# A minibinder against a stress-response A/B barrel protein

## The starting design

The target is a stress-response A/B barrel domain-containing protein from Actinomycetota, possibly one domain of a longer chain.

Target sequence: MIRSVIMVELRPGTSEQQVEAFRDALAAVPFERRRSFTFGRDLNLVEDTMDLVMISDFDDEDAYRAWMVDEAHRRVSRDLLHPIANRIVRGQFQL

Starting binder: MERIFYFKDDDDEFLVRVDENGNARVYSVHNGEPYPLQELKVDSVDEEELKEVAKSVIKSWHV

Backbone model:
């Protein structure tokens, strides 16, 4: 099982409604090989943190690669992520 | 001197800003507004090659 950890720095002026629309749309993508999805706003407990934290578990590396090209996921990215994401950092590891 | 290339491919609209040294930035265009994505160093400032590099950036800008 592959765990993907992704953090997003939001663009200045991003609204709470934009973040919620993105979260809801990303969670709703019909992708059976995504076993879990966790989304949270960073708590800002220290300085110089990111804004969003996302954790998703995929069946295997092939499932993750299929996720990368999934059309519904790509539409969410284009329509809802690109307008709000200033920077993205990510890591994937084997569970 | 910077050059700006605008592209449309399938449902994606994007542009690339590039200087003479190959320092580039890809932007996703949504409702006429450019949103900066990745900065990168490119080997060529040829329009067709830049389009292919930028398409790769657009396709990889996801979670």
């Amino acid at each position: 099982m592959i765990r993907s950890v992704i953090m997003v720095e939001l663009r200045p002026g991003t609204s709470e409604q934009q973040v919620e629309a993105f979260r809801d749309a990303l969670a709703a993508v019909p992708f059976e090989r995504r076993r879990s999805f966790t989304f949270g706003r960073d708590l800002n407990l220290v300085e110089d943190t990111m804004d969003l934290v996302m954790i998703s578990d995929f069946d295997d590396e092939d499932a993750y690669r299929a996720w990368m090209v999934d059309e519904a996921h790509r539409r969410v990215s284009r329509d809802l992520l690109h307008p709000i994401a200033n920077r993205i950092v990510r890591g994937q590891f084997q569970l | 001197m910077e050059r700006i290339f605008y592209f449309k491919d399938d449902d994606d609209e994007f542009l690339v800003r590039v200087d003479e040294n190959g320092n580039a930035r890809v932007y996703s265009v949504h409702n006429g507004e450019p949103y900066p994505l990745q900065e990168l160093k490119v080997d060529s400032v040829d329009e067709e090659e830049l389009k292919e590099v930028a398409k790769s950036v657009i396709k990889s800008w996801h979670v």

All structures and binding outcomes here are computer predictions, not measurements.

The 63-residue binder meets the target with its sheet and its C-terminal tail. From the sheet, S28, Y35 and L37 gather around target H82, and D12 forms a salt bridge with target R78. The tail runs past target R90 and ends with V63 among nonpolar side chains. Each design below is built on, and compared with, the working design, meaning the best one so far.

## The fourth strand and the tail

The first design combines L37→N and W61→M. Binder L37, in the fourth strand, rests on target H82. Binder W61, in the tail, lies against target H82, R87 and I88 and makes a backbone hydrogen bond to H82. Judged against the starting design, the pair weakens predicted binding, and no reliable pose emerges. Both swaps shrink the nonpolar surface near H82, but their effects cannot be separated.

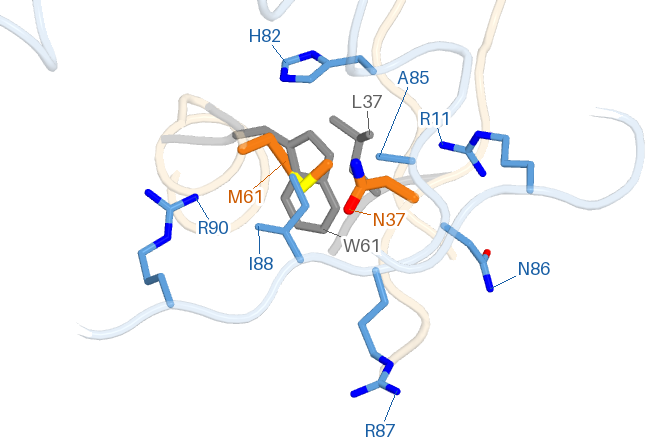
L37→N and W61→M near target H82, R87 and I88, with old side chains gray, new ones orange and target residues blue. In every panel, a dashed line is a polar contact in that particular model; a bond that most other predictions lack is treated as absent in the text.

V63→P changes the binder's last residue, which sits in a pocket of target I6, F22, L26, M54 and L81 and hydrogen-bonds to W67 through the backbone. The predicted interface is better, and this becomes the working design. Proline keeps those contacts except M54 and adds a backbone hydrogen bond to target H73. Elsewhere, binder H30 gains a hydrogen bond to target D79, while binder Y35 leaves target R11. The compact ring probably stiffens the tail while still filling the pocket.

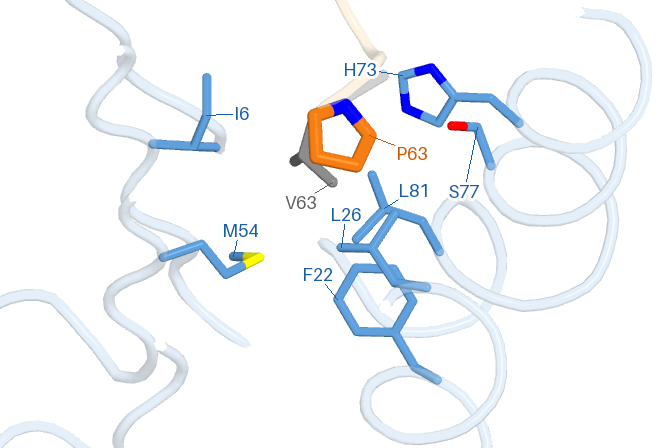
V63→P among target I6, F22, L26, M54 and L81.

L37→W and P63→N together alter the leucine on target H82 and the proline in the pocket. Predicted binding drops sharply, with no dependable pose. A polar amide seems ill suited to a greasy pocket, though the bulky tryptophan could equally be responsible.

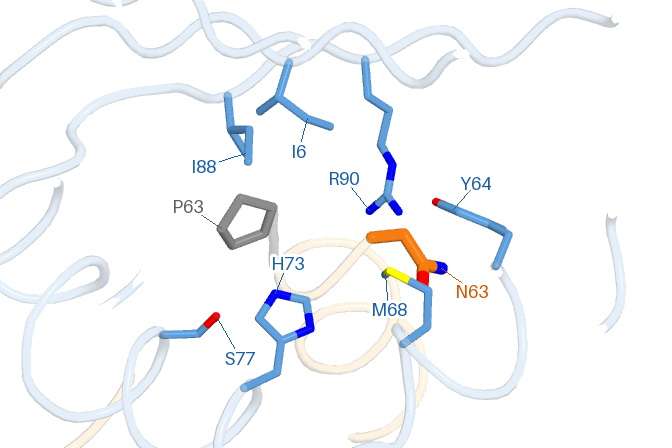
P63→N laid onto the earlier pose, near target I6, H73 and S77.

## The acidic turn and the pocket

The next design pairs D11→E, in a binder loop close to the like-charged target E71, with P63→K in the pocket. These swaps severely compromise predicted affinity, and the binder cannot be placed with confidence. Burying a lysine's charge would be costly, and glutamate keeps the negative charge near E71, but neither swap is tested alone.

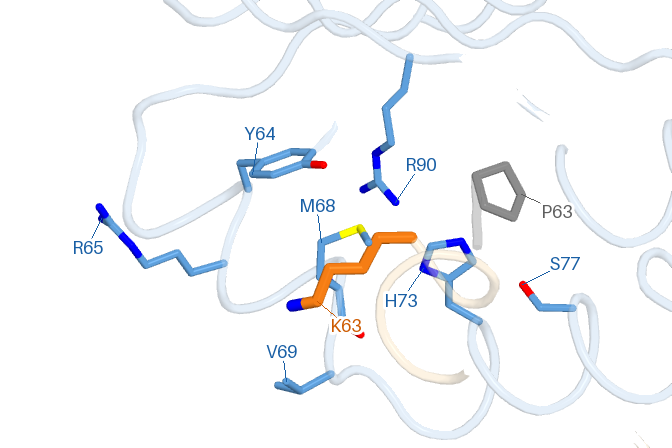
P63→K laid onto the earlier pose, near target M68, H73 and S77.

D12→H replaces a second-strand aspartate that, in the working design, forms salt bridges with target R74 and R78. With it introduced, computed affinity falls steeply and no clear pose remains. Histidine presumably gives up the charge pairing without offering the arginines enough in return.

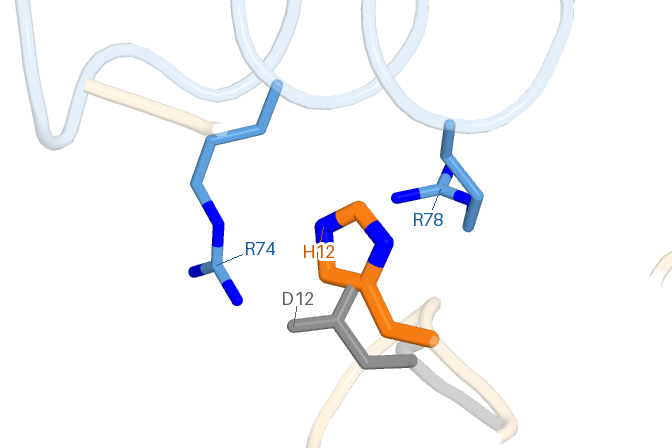
D12→H laid onto the earlier pose, beside target R74 and R78.

## Around target R90 and H82

S60→A sits at the end of the binder's helix, where serine makes a backbone hydrogen bond to target R90. The binder is predicted to bind about as well as before, and the swap is not kept. The bond survives, as expected for one that needs no side chain.

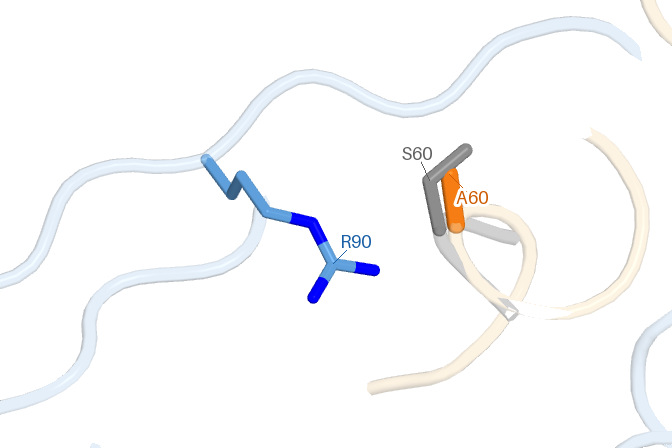
S60→A beside target R90.

W61→F trims the tail's large aromatic, which now spans target H82, A85, N86, R87 and I88. Judged against the working design, it diminishes predicted binding and leaves the pose uncertain. A single ring probably covers too little of this broad patch.

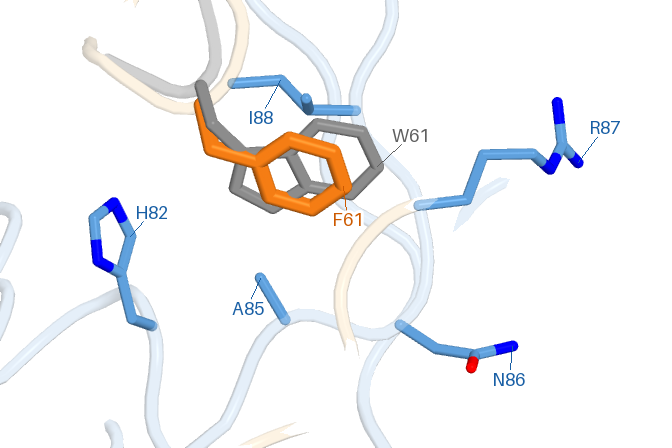
W61→F with target H82 and A85 through I88.

L37→Q puts an amide in place of the leucine resting on target H82. The modelled interface is much worse, with no trustworthy pose. The histidine ring may need a nonpolar partner here.

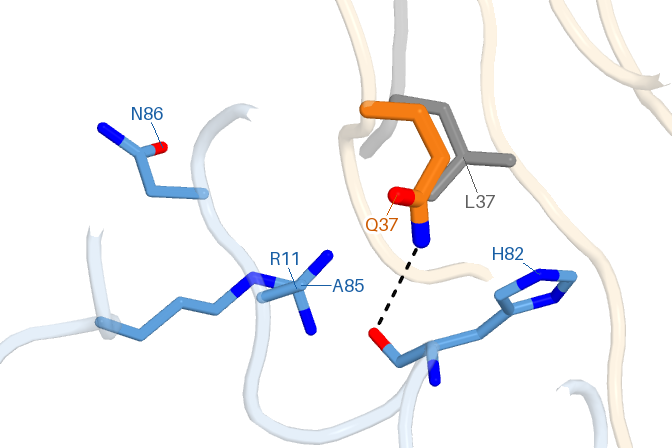
L37→Q near target R11, H82 and A85.

L37→W, now on its own, brings a large aromatic to the same contact with target H82. Predicted binding heads steeply downward, again without a settled pose. This swap alone could therefore account for the earlier result with P63→N. Being nonpolar is apparently not enough, and size or shape matters too.

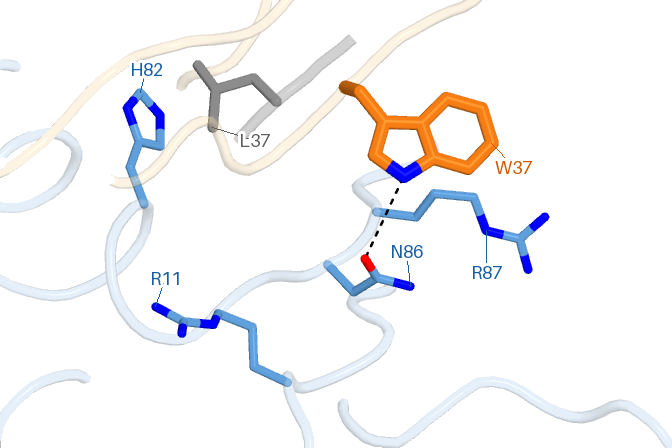
L37→W near target R11, H82 and R87.

## The tail and sheet along the target's helices

H62→N and P63→N change the binder's last two residues. H62 lies against target M68, H73, R74 and S77, hydrogen-bonding to H73, S77 and the M68 backbone, while P63 fills the pocket. The two swaps greatly reduce predicted affinity, and no convincing pose results. Losing the nonpolar pocket residue is a plausible cause, but it is not isolated.

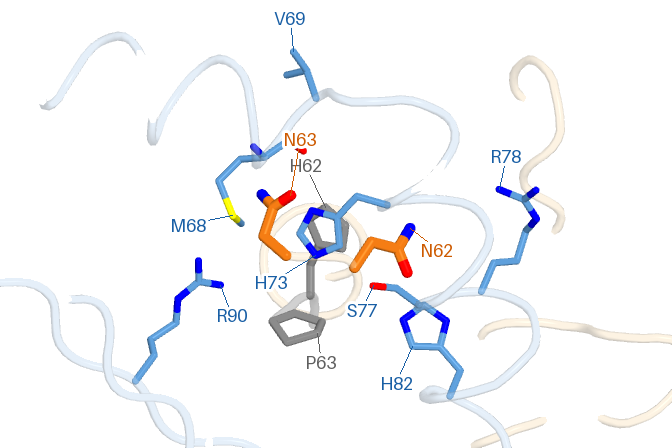
H62→N and P63→N laid onto the earlier pose, near target M68, H73 and S77.

S28→G removes a third-strand side chain that both touches and hydrogen-bonds to target H82. With glycine there, computed affinity falls and the placement becomes unreliable. The missing hydroxyl probably matters, and glycine may also loosen the strand.

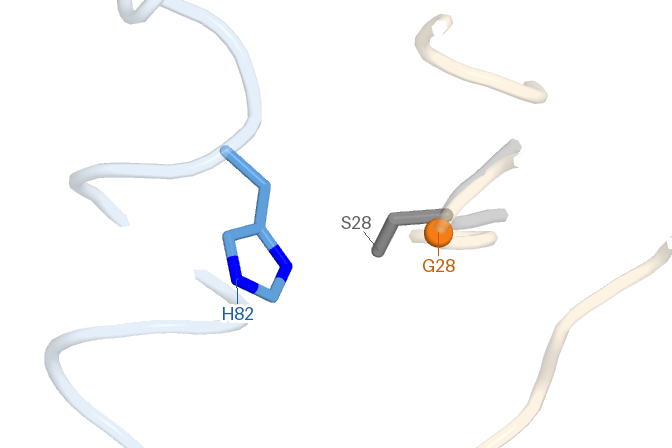
S28→G beside target H82.

S60→T adds a methyl group to the residue whose backbone bonds to target R90. Predicted binding ends up about the same, so serine stays. The bond persists, as it does with alanine, suggesting that these small side chains are interchangeable.

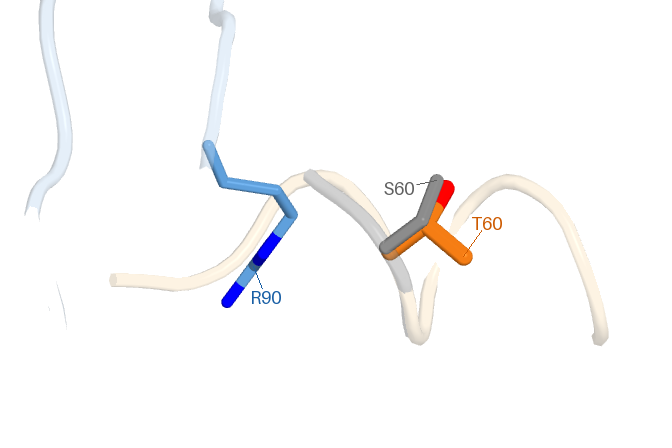
S60→T beside target R90.

H62→S shortens the binder histidine that lies against target M68, H73, R74 and S77. Judged against the working design, it improves predicted binding and is carried forward. Serine keeps only a hydrogen bond to S77, while binder S60 gains another to target R90. Fewer contacts at position 62 do not obviously explain the gain, though a smaller residue may let the tail settle more comfortably.

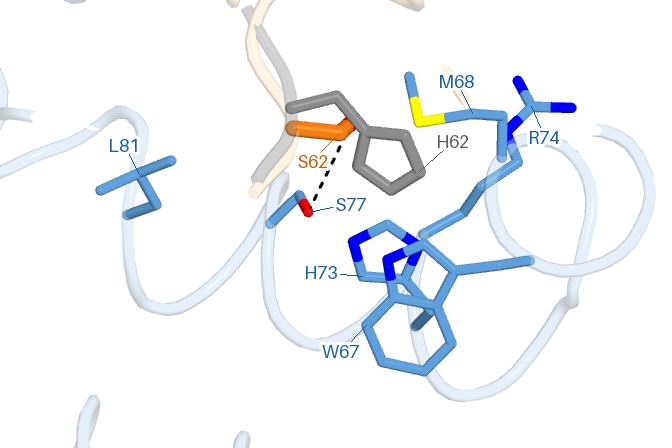
H62→S near target M68, H73, R74 and S77.

L37→F offers target H82 a phenyl ring in place of leucine. The predicted interface is far poorer. Phenylalanine still touches H82, but binder P36 no longer rests on target R11 and binder S60 loses its new bond to R90. As with tryptophan, a rigid aromatic may fit badly where leucine's branched shape sits well.

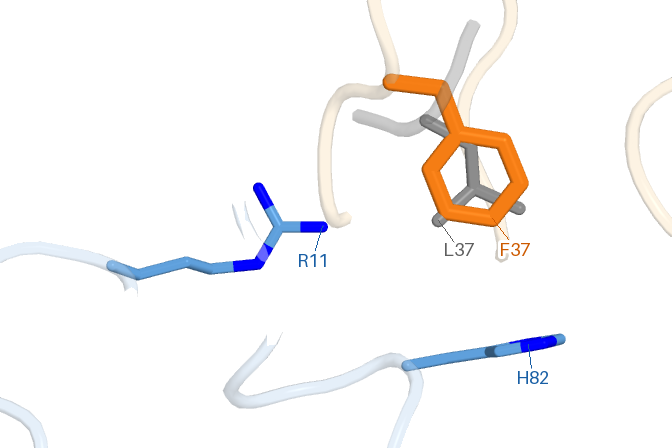
L37→F with target R11 and H82.

## The arginine patch and the tail

D12→F and W61→F replace the aspartate paired with target R74 and R78 and the tryptophan spanning target H82 and A85 through I88. Predicted binding moves down. F12 lies against both arginines, F61 no longer reaches N86, and binder S62 loses its bond to target S77. Binder D11 moves clear of target E71 and gains a backbone hydrogen bond to R78. W61→F is unfavorable alone on an earlier working design, so it may explain this loss too.

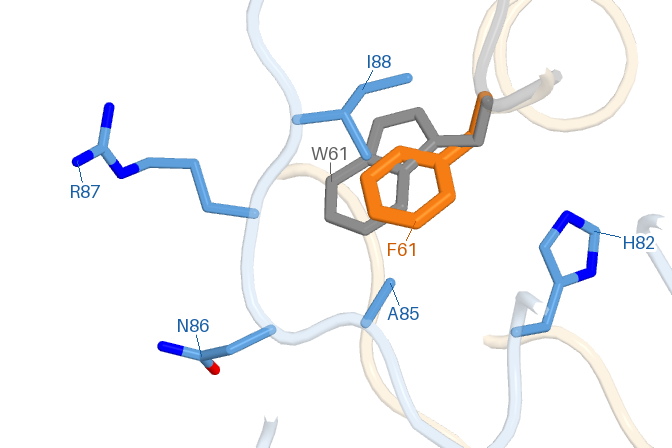
W61→F with target H82, A85, R87 and I88.

D12→F next comes with H30→V. Binder D12 forms the two salt bridges, and third-strand H30 touches and hydrogen-bonds to target D79. The pair boosts predicted affinity and joins the working design. F12 lies on target R74 and R78, and V30 also meets R78. Binder D11 again trades its approach to E71 for a backbone bond to R78. In the tail region, K59 reaches target M68 and S62 gains a backbone bond to R90, while S60 loses one bond to R90 and W61's side chain leaves H82. Arginine's flat head and long stem can suit nonpolar partners, which phenylalanine may supply better than histidine, but neither swap can be credited alone.

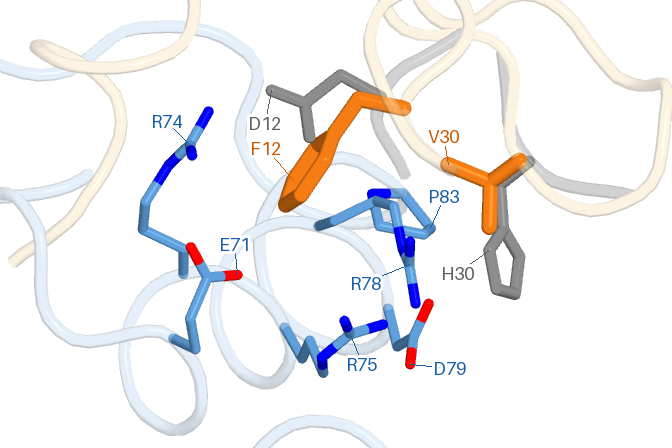
D12→F and H30→V near target R74, R78 and D79.

## The pocket and the R11 loop

P63→L exchanges the proline that now touches target I6, F22, L26, M54 and L81. With leucine in place, modelled affinity falls a long way. Leucine reaches all five, so the pocket contacts do not explain the drop. Binder K59 leaves target M68 and binder S62 loses its bond to S77, although new contacts form elsewhere, including a salt bridge from binder D10 to target R74. A longer side chain may shift the tail.

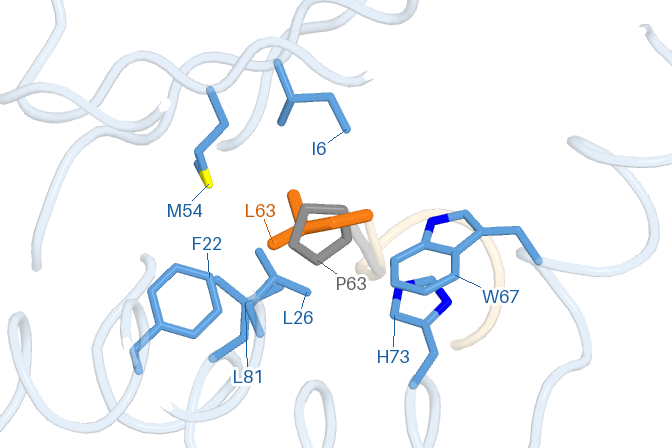
P63→L among target I6, F22, L26, M54 and L81.

P36→L alters a fourth-strand proline that rests against target R11 and bonds to it through the backbone. The binder ends up with weaker predicted binding. The hydrogen bond remains but the side-chain contact goes, as do those of binder K59 with target M68 and binder P63 with target M54. Proline probably holds the strand in a shape that fits R11.

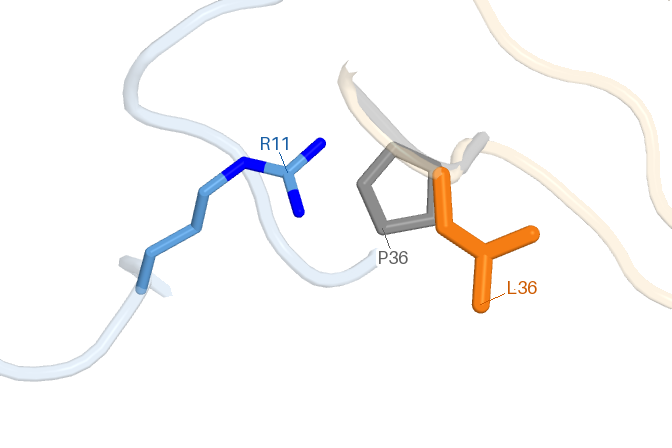
P36→L beside target R11.

## The resulting design

The best design carries V63→P, H62→S, D12→F and H30→V. It is predicted to bind far better than the start, with a confidently modelled interface.

Final binder: MERIFYFKDDDFEFLVRVDENGNARVYSVVNGEPYPLQELKVDSVDEEELKEVAKSVIKSWSP

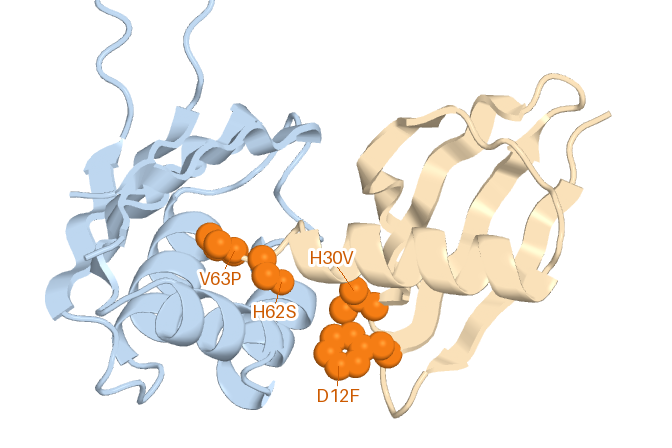
The final complex, target pale blue and binder pale orange, with side chains that differ from the start as orange spheres.

## What the target wants

The predictions favor a compact nonpolar residue at binder position 63, in the pocket formed by target I6, F22, L26, M54 and L81. Proline beats valine, leucine fares much worse, and every design with asparagine or lysine there does poorly, though always alongside another swap. Nearby, they favor a small serine at 62 for target S77 and a broad tryptophan at 61 for target A85 through I88. Position 60 works through its backbone and accepts serine, alanine or threonine.

Around target H82, they favor binder S28 and L37, with P36 against target R11. Glycine at 28, leucine at 36, and amides or aromatics at 37 are best avoided.

At target R74 and R78, they favor binder F12 together with V30 over the original aspartate and histidine. Histidine at 12 is best avoided.